Side-chain swaps in a minibinder against a tail fiber assembly protein

The target is a Caudovirales tail fiber assembly protein from Providencia.

Target sequence: MIYQNFQRSHNPKLLAKYPESTLVLEDIEGNDWYEVQANFNGDTLKIVFNPDGLIISYSHDASALFPLGGSVAEMSPHELPKNFFDEKQSFVFIDGKVLPYEMSKETLVAKAENTLRLLLNEATIKIDSLQDAVDLEIATDAEIVSLKEWKKYRVLLNRVDTSTAPDVLFPEKPE

Starting minibinder: SFFLLPYIEQMDKKTLKEVLEIVREYKDKKPQEAIEILKAILMNHGEDEEIAKEAEELLEEVKQ

Folding the sequences together gives this model.
Amino acid sequence: MIYQNFQRSHNPKLLAKYPESTLVLEDIEGNDWYEVQANFNGDTLKIVFNPDGLIISYSHDASALFPLGGSVAEMSPHELPKNFFDEKQSFVFIDGKVLPYEMSKETLVAKAENTLRLLLNEATIKIDSLQDAVDLEIATDAEIVSLKEWKKYRVLLNRVDTSTAPDVLFPEKPE
Amino acid sequence: SFFLLPYIEQMDKKTLKEVLEIVREYKDKKPQEAIEILKAILMNHGEDEEIAKEAEELLEEVKQ
Repeated sequence: MIYQNFQRSHNPKLLAKYPESTLVLEDIEGNDWYEVQANFNGDTLKIVFNPDGLIISYSHDASALFPLGGSVAEMSPHELPKNFFDEKQSFVFIDGKVLPYEMSKETLVAKAENTLRLLLNEATIKIDSLQDAVDLEIATDAEIVSLKEWKKYRVLLNRVDTSTAPDVLFPEKPE
Repeated sequence: SFFLLPYIEQMDKKTLKEVLEIVREYKDKKPQEAIEILKAILMNHGEDEEIAKEAEELLEEVKQ
């Protein structure tokens, strides 16, 4: 079984089946995610894949899945690569087949750069607040210690080499 | 936490916009869950300026 492109449903007939706060998903044919779960065999793996075919989630229990923005395929055990459950390997679903996928070096570096940017921004906000308390002579002893730890952390962040992705080492964030 | 967190990393832009709309609907009722989802969006999709701007705006609204 394959169900294509689940999206949030706004269909009143489907919404009426569930409590008001329920997020209801329907596929491109109007099938209700909660209802179609009964159509799966219990011994199969249900995979969720995005529009590019990347497998982003899976379970033998369909009720553990929430395929918003994705498609769902039912896979027999023999249709899966032997290394499918290797957490270090990604897979795509293309033409009814599960195939290995390798994320590009460029993409890995870009993700590390985004992480570094967010950590530097967070550190700067913490430092600016703590520095203001010191400058106004209202800082507690704990705030003075925290300022030093966050400044040290930001120095270490500025030394991170993202070109070594996925093997990037980020310093441990202060408390 | 919302069951959406495991899916955020690999969502396409159309789906991220839908998630942001869902967050806007529930942020006043479930502010801590909204914060967790918004931080995950920024962590994984912060390079998309449109997505990042909306996520940051919602994050400020929740913290008020």

Every structure and binding outcome here is a computed prediction rather than a measurement.

The first step combines M11->Y, T15->M and V19->R. Given these swaps, the binder is predicted to bind the target worse. In its second helix, M15 trades threonine's contact with target L68 for I56, and R19 hydrogen bonds to the backbone of target F66. In the preceding loop, Y11 only grazes target L54. The binder shifts and gains hydrogen bonds elsewhere, but its L4 leaves target F66, and its Y7 loses both packing on target I56 and a bond to the F66 backbone. The bulkier side chains may push it out of a better fit. The starting design remains the incumbent, the best so far.

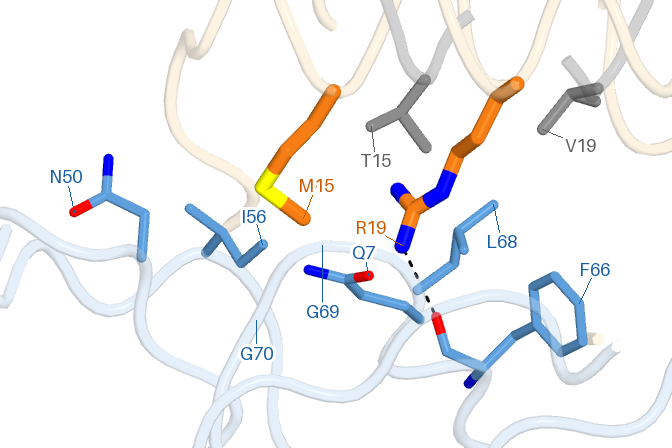
T15->M and V19->R near target I56, F66, L68 and G69, with old side chains gray, new ones orange and target residues blue. Throughout, dashed lines are the polar contacts of just the one model drawn; the discussion ignores those that don't recur across predictions.

In the variant with E9->Q and D12->A, the binder's predicted hold is far weaker. In the incumbent, binder E9 lies at the edge of target K111, and binder D12 rests against target P51. The swaps remove both negative charges, but the variant cannot be placed reliably, so no contacts explain the loss.

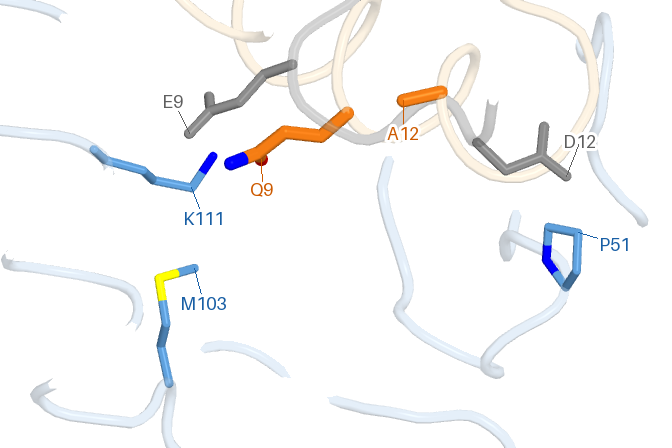
E9->Q and D12->A laid onto the incumbent's pose, near target P51, M103 and K111.

M43->Q, in the third helix, is predicted to be favorable for binding. Glutamine keeps methionine's backbone hydrogen bond to target N114 and its packing on L118, and also packs against and hydrogen bonds to target T115. An amide of similar length probably suits this partly polar surface better. Nearby, binder N44 and E47 gain bonds to target K111 and N114 respectively, while binder L42 loses its backbone bond to N114. This variant becomes the incumbent.

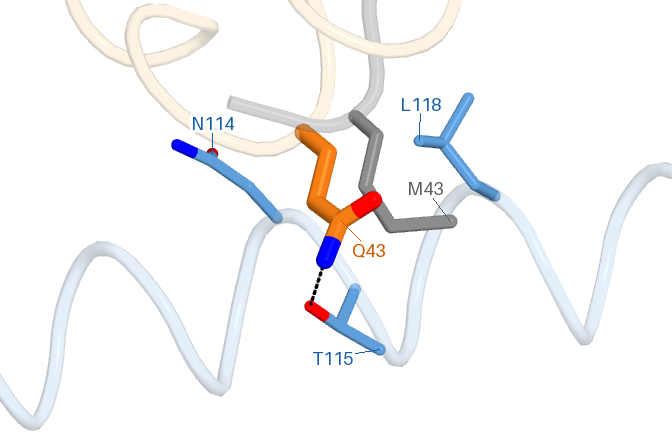
M43->Q beside target N114, T115 and L118.

If the binder is next given L42->V, it is expected to bind about as well as before. Leucine packs against target L118, whereas the shorter valine only skims target N114 and R117. Target R117 gains a hydrogen bond with the backbone of binder G46 and a salt bridge with binder E56, which may offset the lost packing. The incumbent keeps L42.

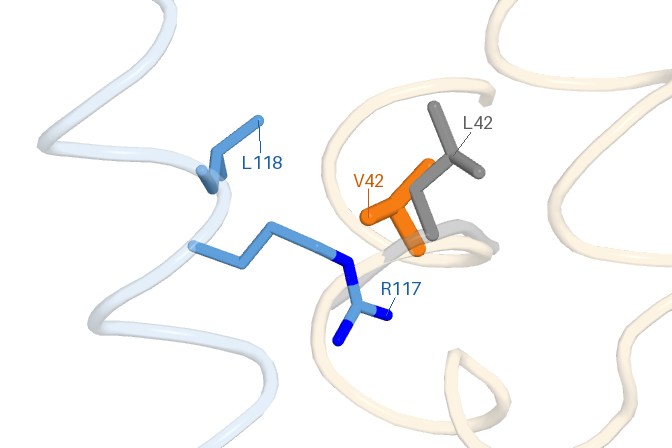
L42->V beside target R117 and L118.

In the E18->K variant, the modelled hold on the target is much weaker, and no dependable pose emerges. Binder E18, in the second helix, makes only light contact with target R8, H10 and L68. A negative charge near R8 may be useful even without a salt bridge, and lysine would replace that attraction with repulsion.

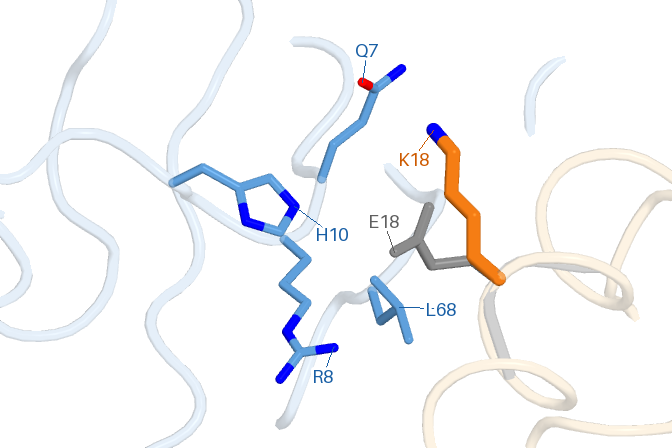
E18->K laid onto the incumbent's pose, near target R8, H10 and L68.

E25->N is expected to be unfavorable for binding. Farther along the same helix, binder E25 forms a salt bridge with target R8. Asparagine is shorter and uncharged, and makes no lasting contact, so the missing bridge is the likely cause.

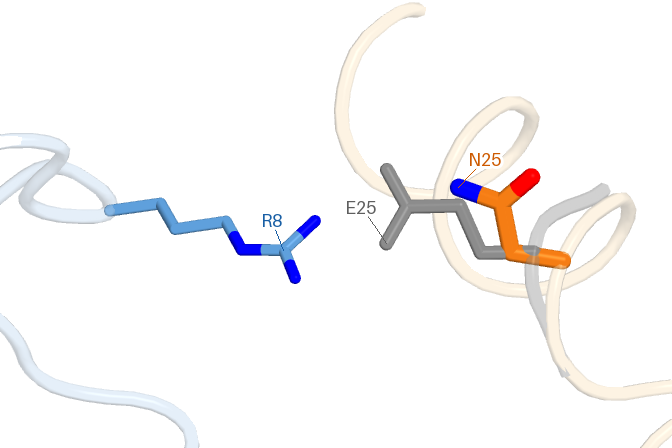
E25->N beside target R8.

With Y7->M and Q10->E in its first helix, the binder is predicted to bind less well. Binder Y7 lies against target V48, I56, S57 and F66 and hydrogen bonds to the F66 backbone. Methionine reaches only target I56 and P67 and lacks that bond. Binder E10 keeps glutamine's contacts and adds a salt bridge to target K111. This points to the tyrosine as the costly loss, although the step does not separate the swaps.

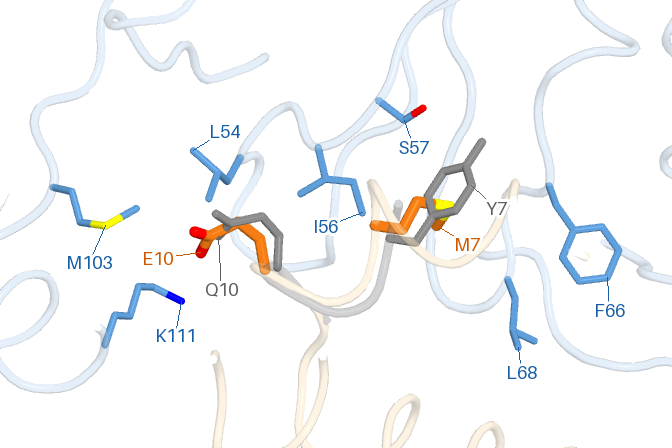
Y7->M and Q10->E among target L54, I56, S57, F66 and K111.

In the variant carrying E18->N and H45->L, the computed hold is far weaker. Both original residues are peripheral, with binder E18 near target R8 and binder H45 brushing target N114. The variant has no trustworthy pose to inspect. Losing the charge at position 18 would fit the lysine result, but the leucine may also contribute.

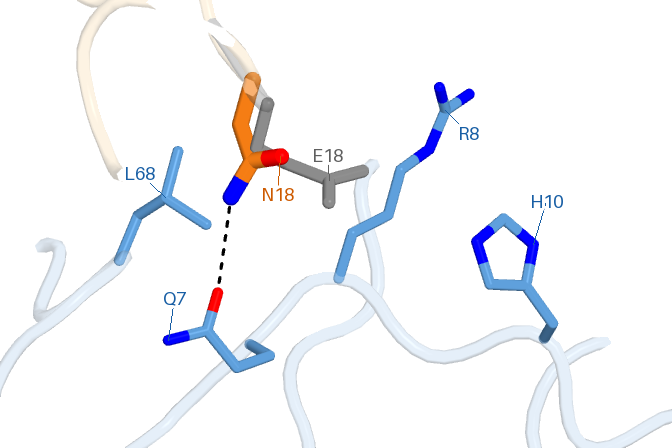
E18->N near target Q7, R8, H10 and L68.

Y7->I on its own is predicted to be unfavorable. Isoleucine keeps contact with target I56 but gives up V48, S57 and F66, along with the hydrogen bond. Being hydrophobic is apparently not enough here, since a short, branched side chain offers neither the reach of the ring nor its hydroxyl.

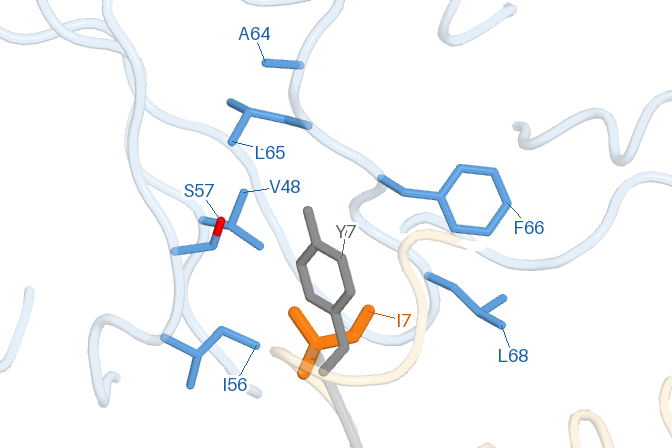
Y7->I among target V48, I56, S57 and F66.

If the binder is given F2->D, it is expected to bind much the same. Binder F2, in the opening loop, only brushes target L23, and aspartate finds no stable partner. Even this sharp change in chemistry seems to matter little at a position so loosely engaged. The swap is not kept.

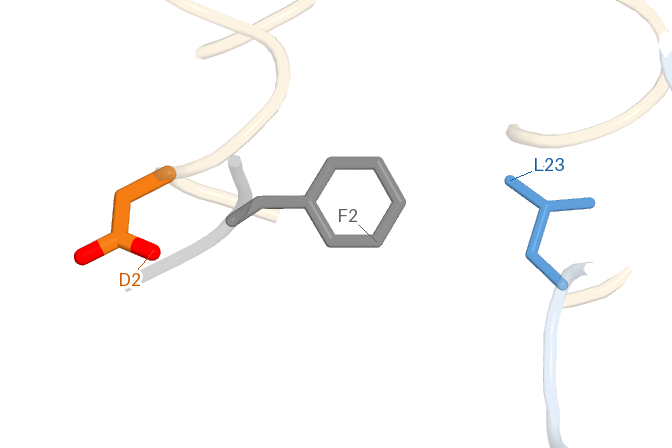
F2->D near target L23.

In the variant with Y7->F, D12->S and Q43->E, the predicted hold falls sharply. Phenylalanine lacks the hydroxyl that bonds to the backbone of target F66, serine shortens the side chain beside target P51, and glutamate replaces the amide at target T115 with a charge. Any of these could hurt, and without a reliable pose the contacts cannot say which.

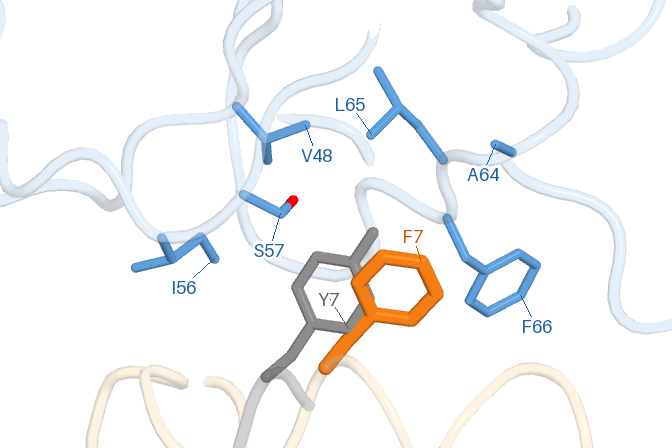
Y7->F near target V48, I56, S57 and F66.

Together, Y7->A, Q43->S and H45->T are computed to be strongly unfavorable. Of tyrosine's partners, binder A7 retains only target I56. Binder S43 loses glutamine's hydrogen bonds and close packing, while T45, like histidine, hardly meets target N114. Binder E47 also loses its bond to N114. New contacts from binder Y26 to target S21 and L23 apparently cannot make up for trimming well-engaged side chains.

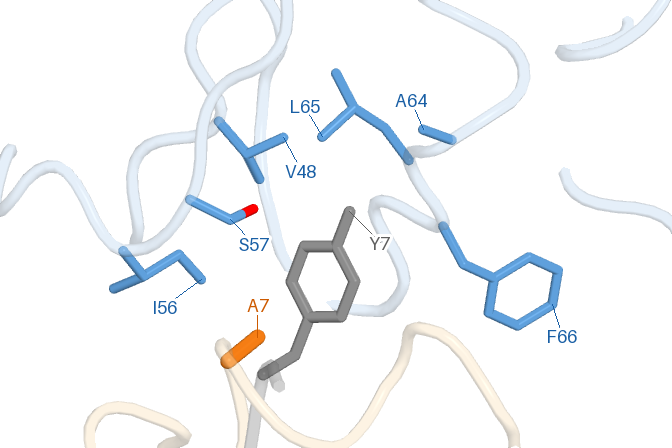
Y7->A among target V48, I56, S57 and F66.

Given Q10->Y and N44->Y, the binder is predicted to bind the target better. Binder Y10 keeps the backbone hydrogen bond to target N50 and the packing on L54 and I56, and extends to target M103. Binder Y44 gives up asparagine's bond to target K111, while the backbone of binder G46 gains one to target R117. An aromatic ring on the hydrophobic patch by position 10 is a plausible benefit, but neither swap is tested alone. Both enter the incumbent.

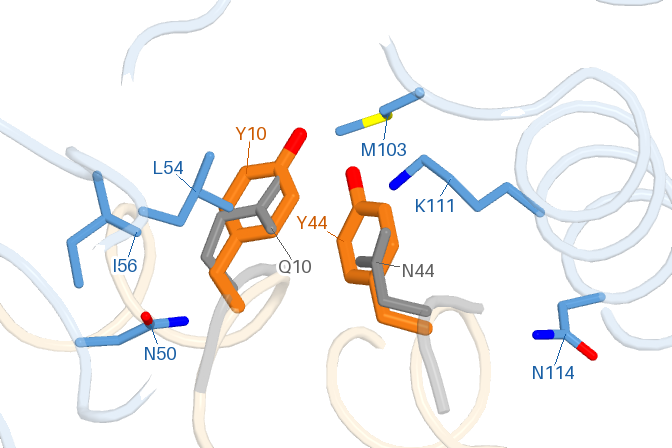
Q10->Y and N44->Y near target N50, L54, I56, M103 and K111.

In the F3->V, Y7->M and H45->T variant, the modelled hold is weaker than the new incumbent's. Binder V3 still meets target F66, but M7 rests only on target P67, without tyrosine's bonds to S57 and the F66 backbone. Binder T45 makes no persistent contact, and binder Q43 and G46 lose their bonds to target T115 and R117. The result again fits a need for tyrosine at position 7.

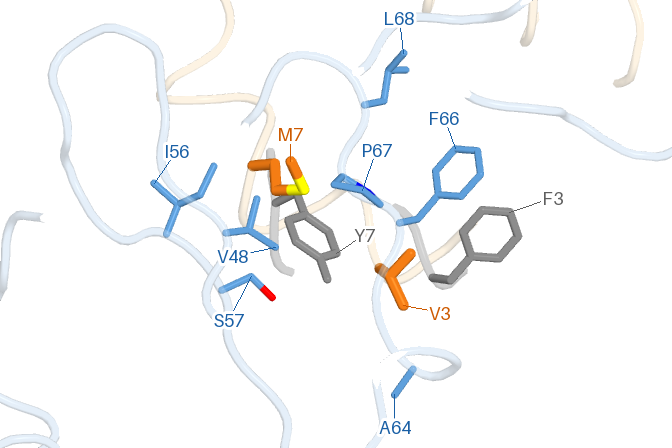
Y7->M and F3->V near target I56, S57, F66 and P67.

The combination of F3->P, L4->F and E47->D is predicted to favor binding. In the opening loop, proline preserves the contact with target F66, while F4 covers target L23 as well as leucine's partners, F66 and L68. After the third helix, D47 settles against target N114, which glutamate only grazed. Binder M11 now packs against target L68, though binder Y10 leaves M103. Broader hydrophobic coverage may explain the gain, but the credit belongs to the set, and all three swaps carry forward.

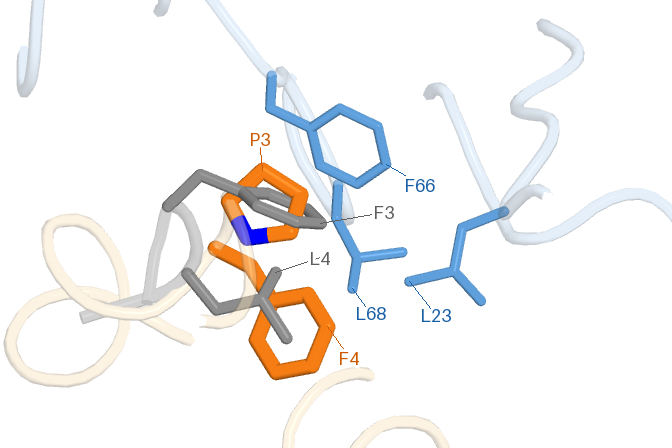
L4->F and F3->P against target L23, F66 and L68.

If this incumbent is given P3->F, K39->E and Q43->M, it is predicted to bind worse. Either residue at binder position 3 contacts target F66. Binder E39 loses lysine's faint contact with target L118, while M43 packs against L118, where Q43 now sits only loosely. These small changes do not readily explain the decline.

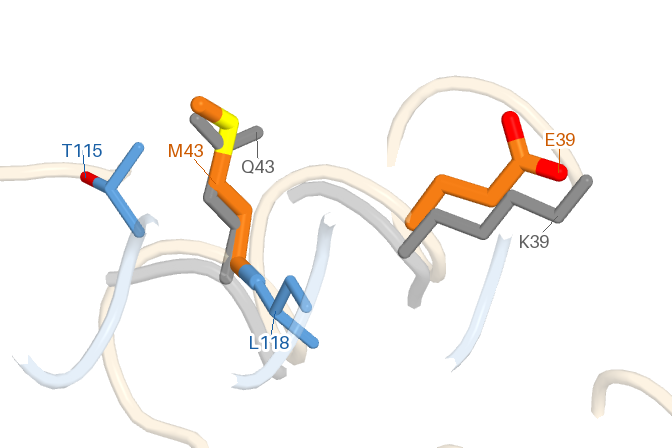
Q43->M and K39->E near target T115 and L118.

In the G46->Q variant, the expected hold is essentially unchanged. This loop glycine lies at the fringe of target R117, and glutamine merely skirts target N114 and R117. Binder Y10 loses its backbone bond to target N50 at little apparent cost. The incumbent stands.

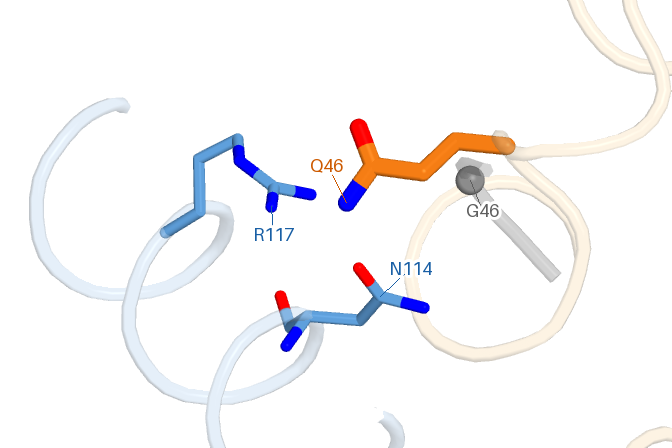
G46->Q beside target N114 and R117.

Pairing E9->W with Y26->S is predicted to be unfavorable. Binder E9 by now forms a salt bridge with target K111, which tryptophan trades for packing on target T107 and A110. Binder Y26 lies against target S21 and L23 and bonds to the S21 backbone, all of which serine loses. Binder L5 and Y44 gain contacts, but Y7 leaves target V48 and Y10 loses its bond to target N50. The added packing seems to be worth less than what it replaces.

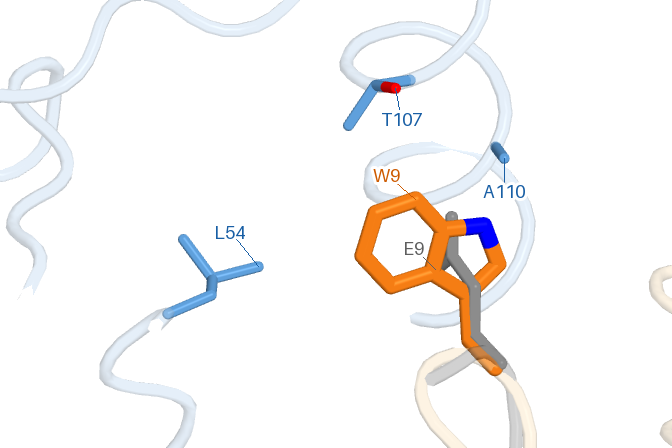
E9->W near target L54, T107 and A110, with the old binder laid onto the new pose.

If the binder is given E9->K and D47->E, it is expected to bind more weakly. Binder K9 cannot form glutamate's salt bridge with the like-charged target K111 and finds no other steady partner. The longer E47 sits more loosely on target N114 than aspartate does. Either loss could contribute, and neither swap is kept.

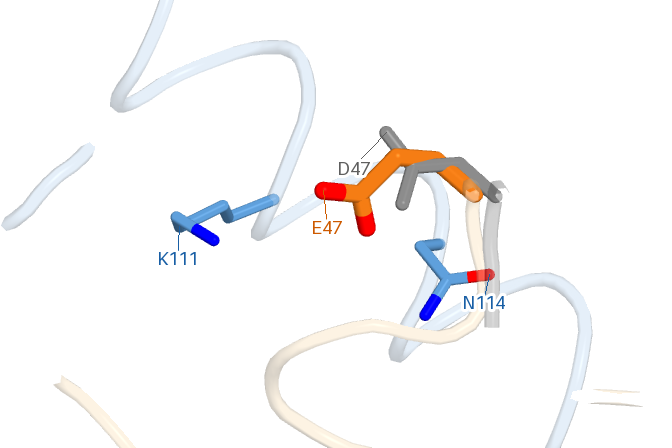
D47->E near target K111 and N114.

The best design overall carries F3->P, L4->F, Q10->Y, M43->Q, N44->Y and E47->D. It is predicted to bind far better than the start, with a confidently modelled interface.

Final sequence: SFPFLPYIEYMDKKTLKEVLEIVREYKDKKPQEAIEILKAILQYHGDDEEIAKEAEELLEEVKQ

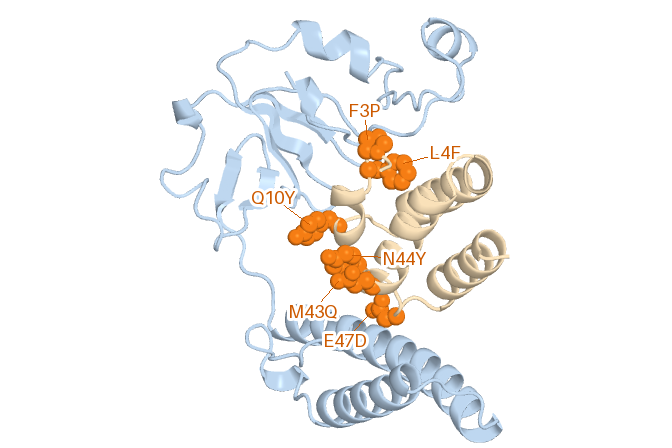
The final complex, with the target pale blue, the binder pale orange and side chains that differ from the start as orange spheres.

The predictions favor a binder that covers this target's hydrophobic surface with aromatic side chains. The clearest preference is tyrosine at binder position 7, spanning target V48, I56, S57 and F66 and bonding to the F66 backbone. Around it, binder F4 covers target L23, F66 and L68, binder Y10 covers target L54 and I56, and binder Y26 meets target S21 and L23, although the evidence for these comes from combined swaps. Binder P3, M11, T15 and I22 complete this packing.

They also favor acidic side chains facing the target's basic ones, with binder E18 and E25 near target R8 and binder E9 at target K111. Along the target helix bearing N114, T115 and L118, glutamine is preferred to methionine at binder position 43, though its close contacts do not persist. Binder L42 and D47 supply the final packing there, and positions 2, 42 and 46 tolerate the swaps tried. The changes to avoid, on these predictions, are replacing Y7, neutralizing or reversing the acids at 9, 18 and 25, and adding bulk at 11, 15 and 19 together. Binder D12 is also safer kept, since both combinations that replace it lose a reliable pose.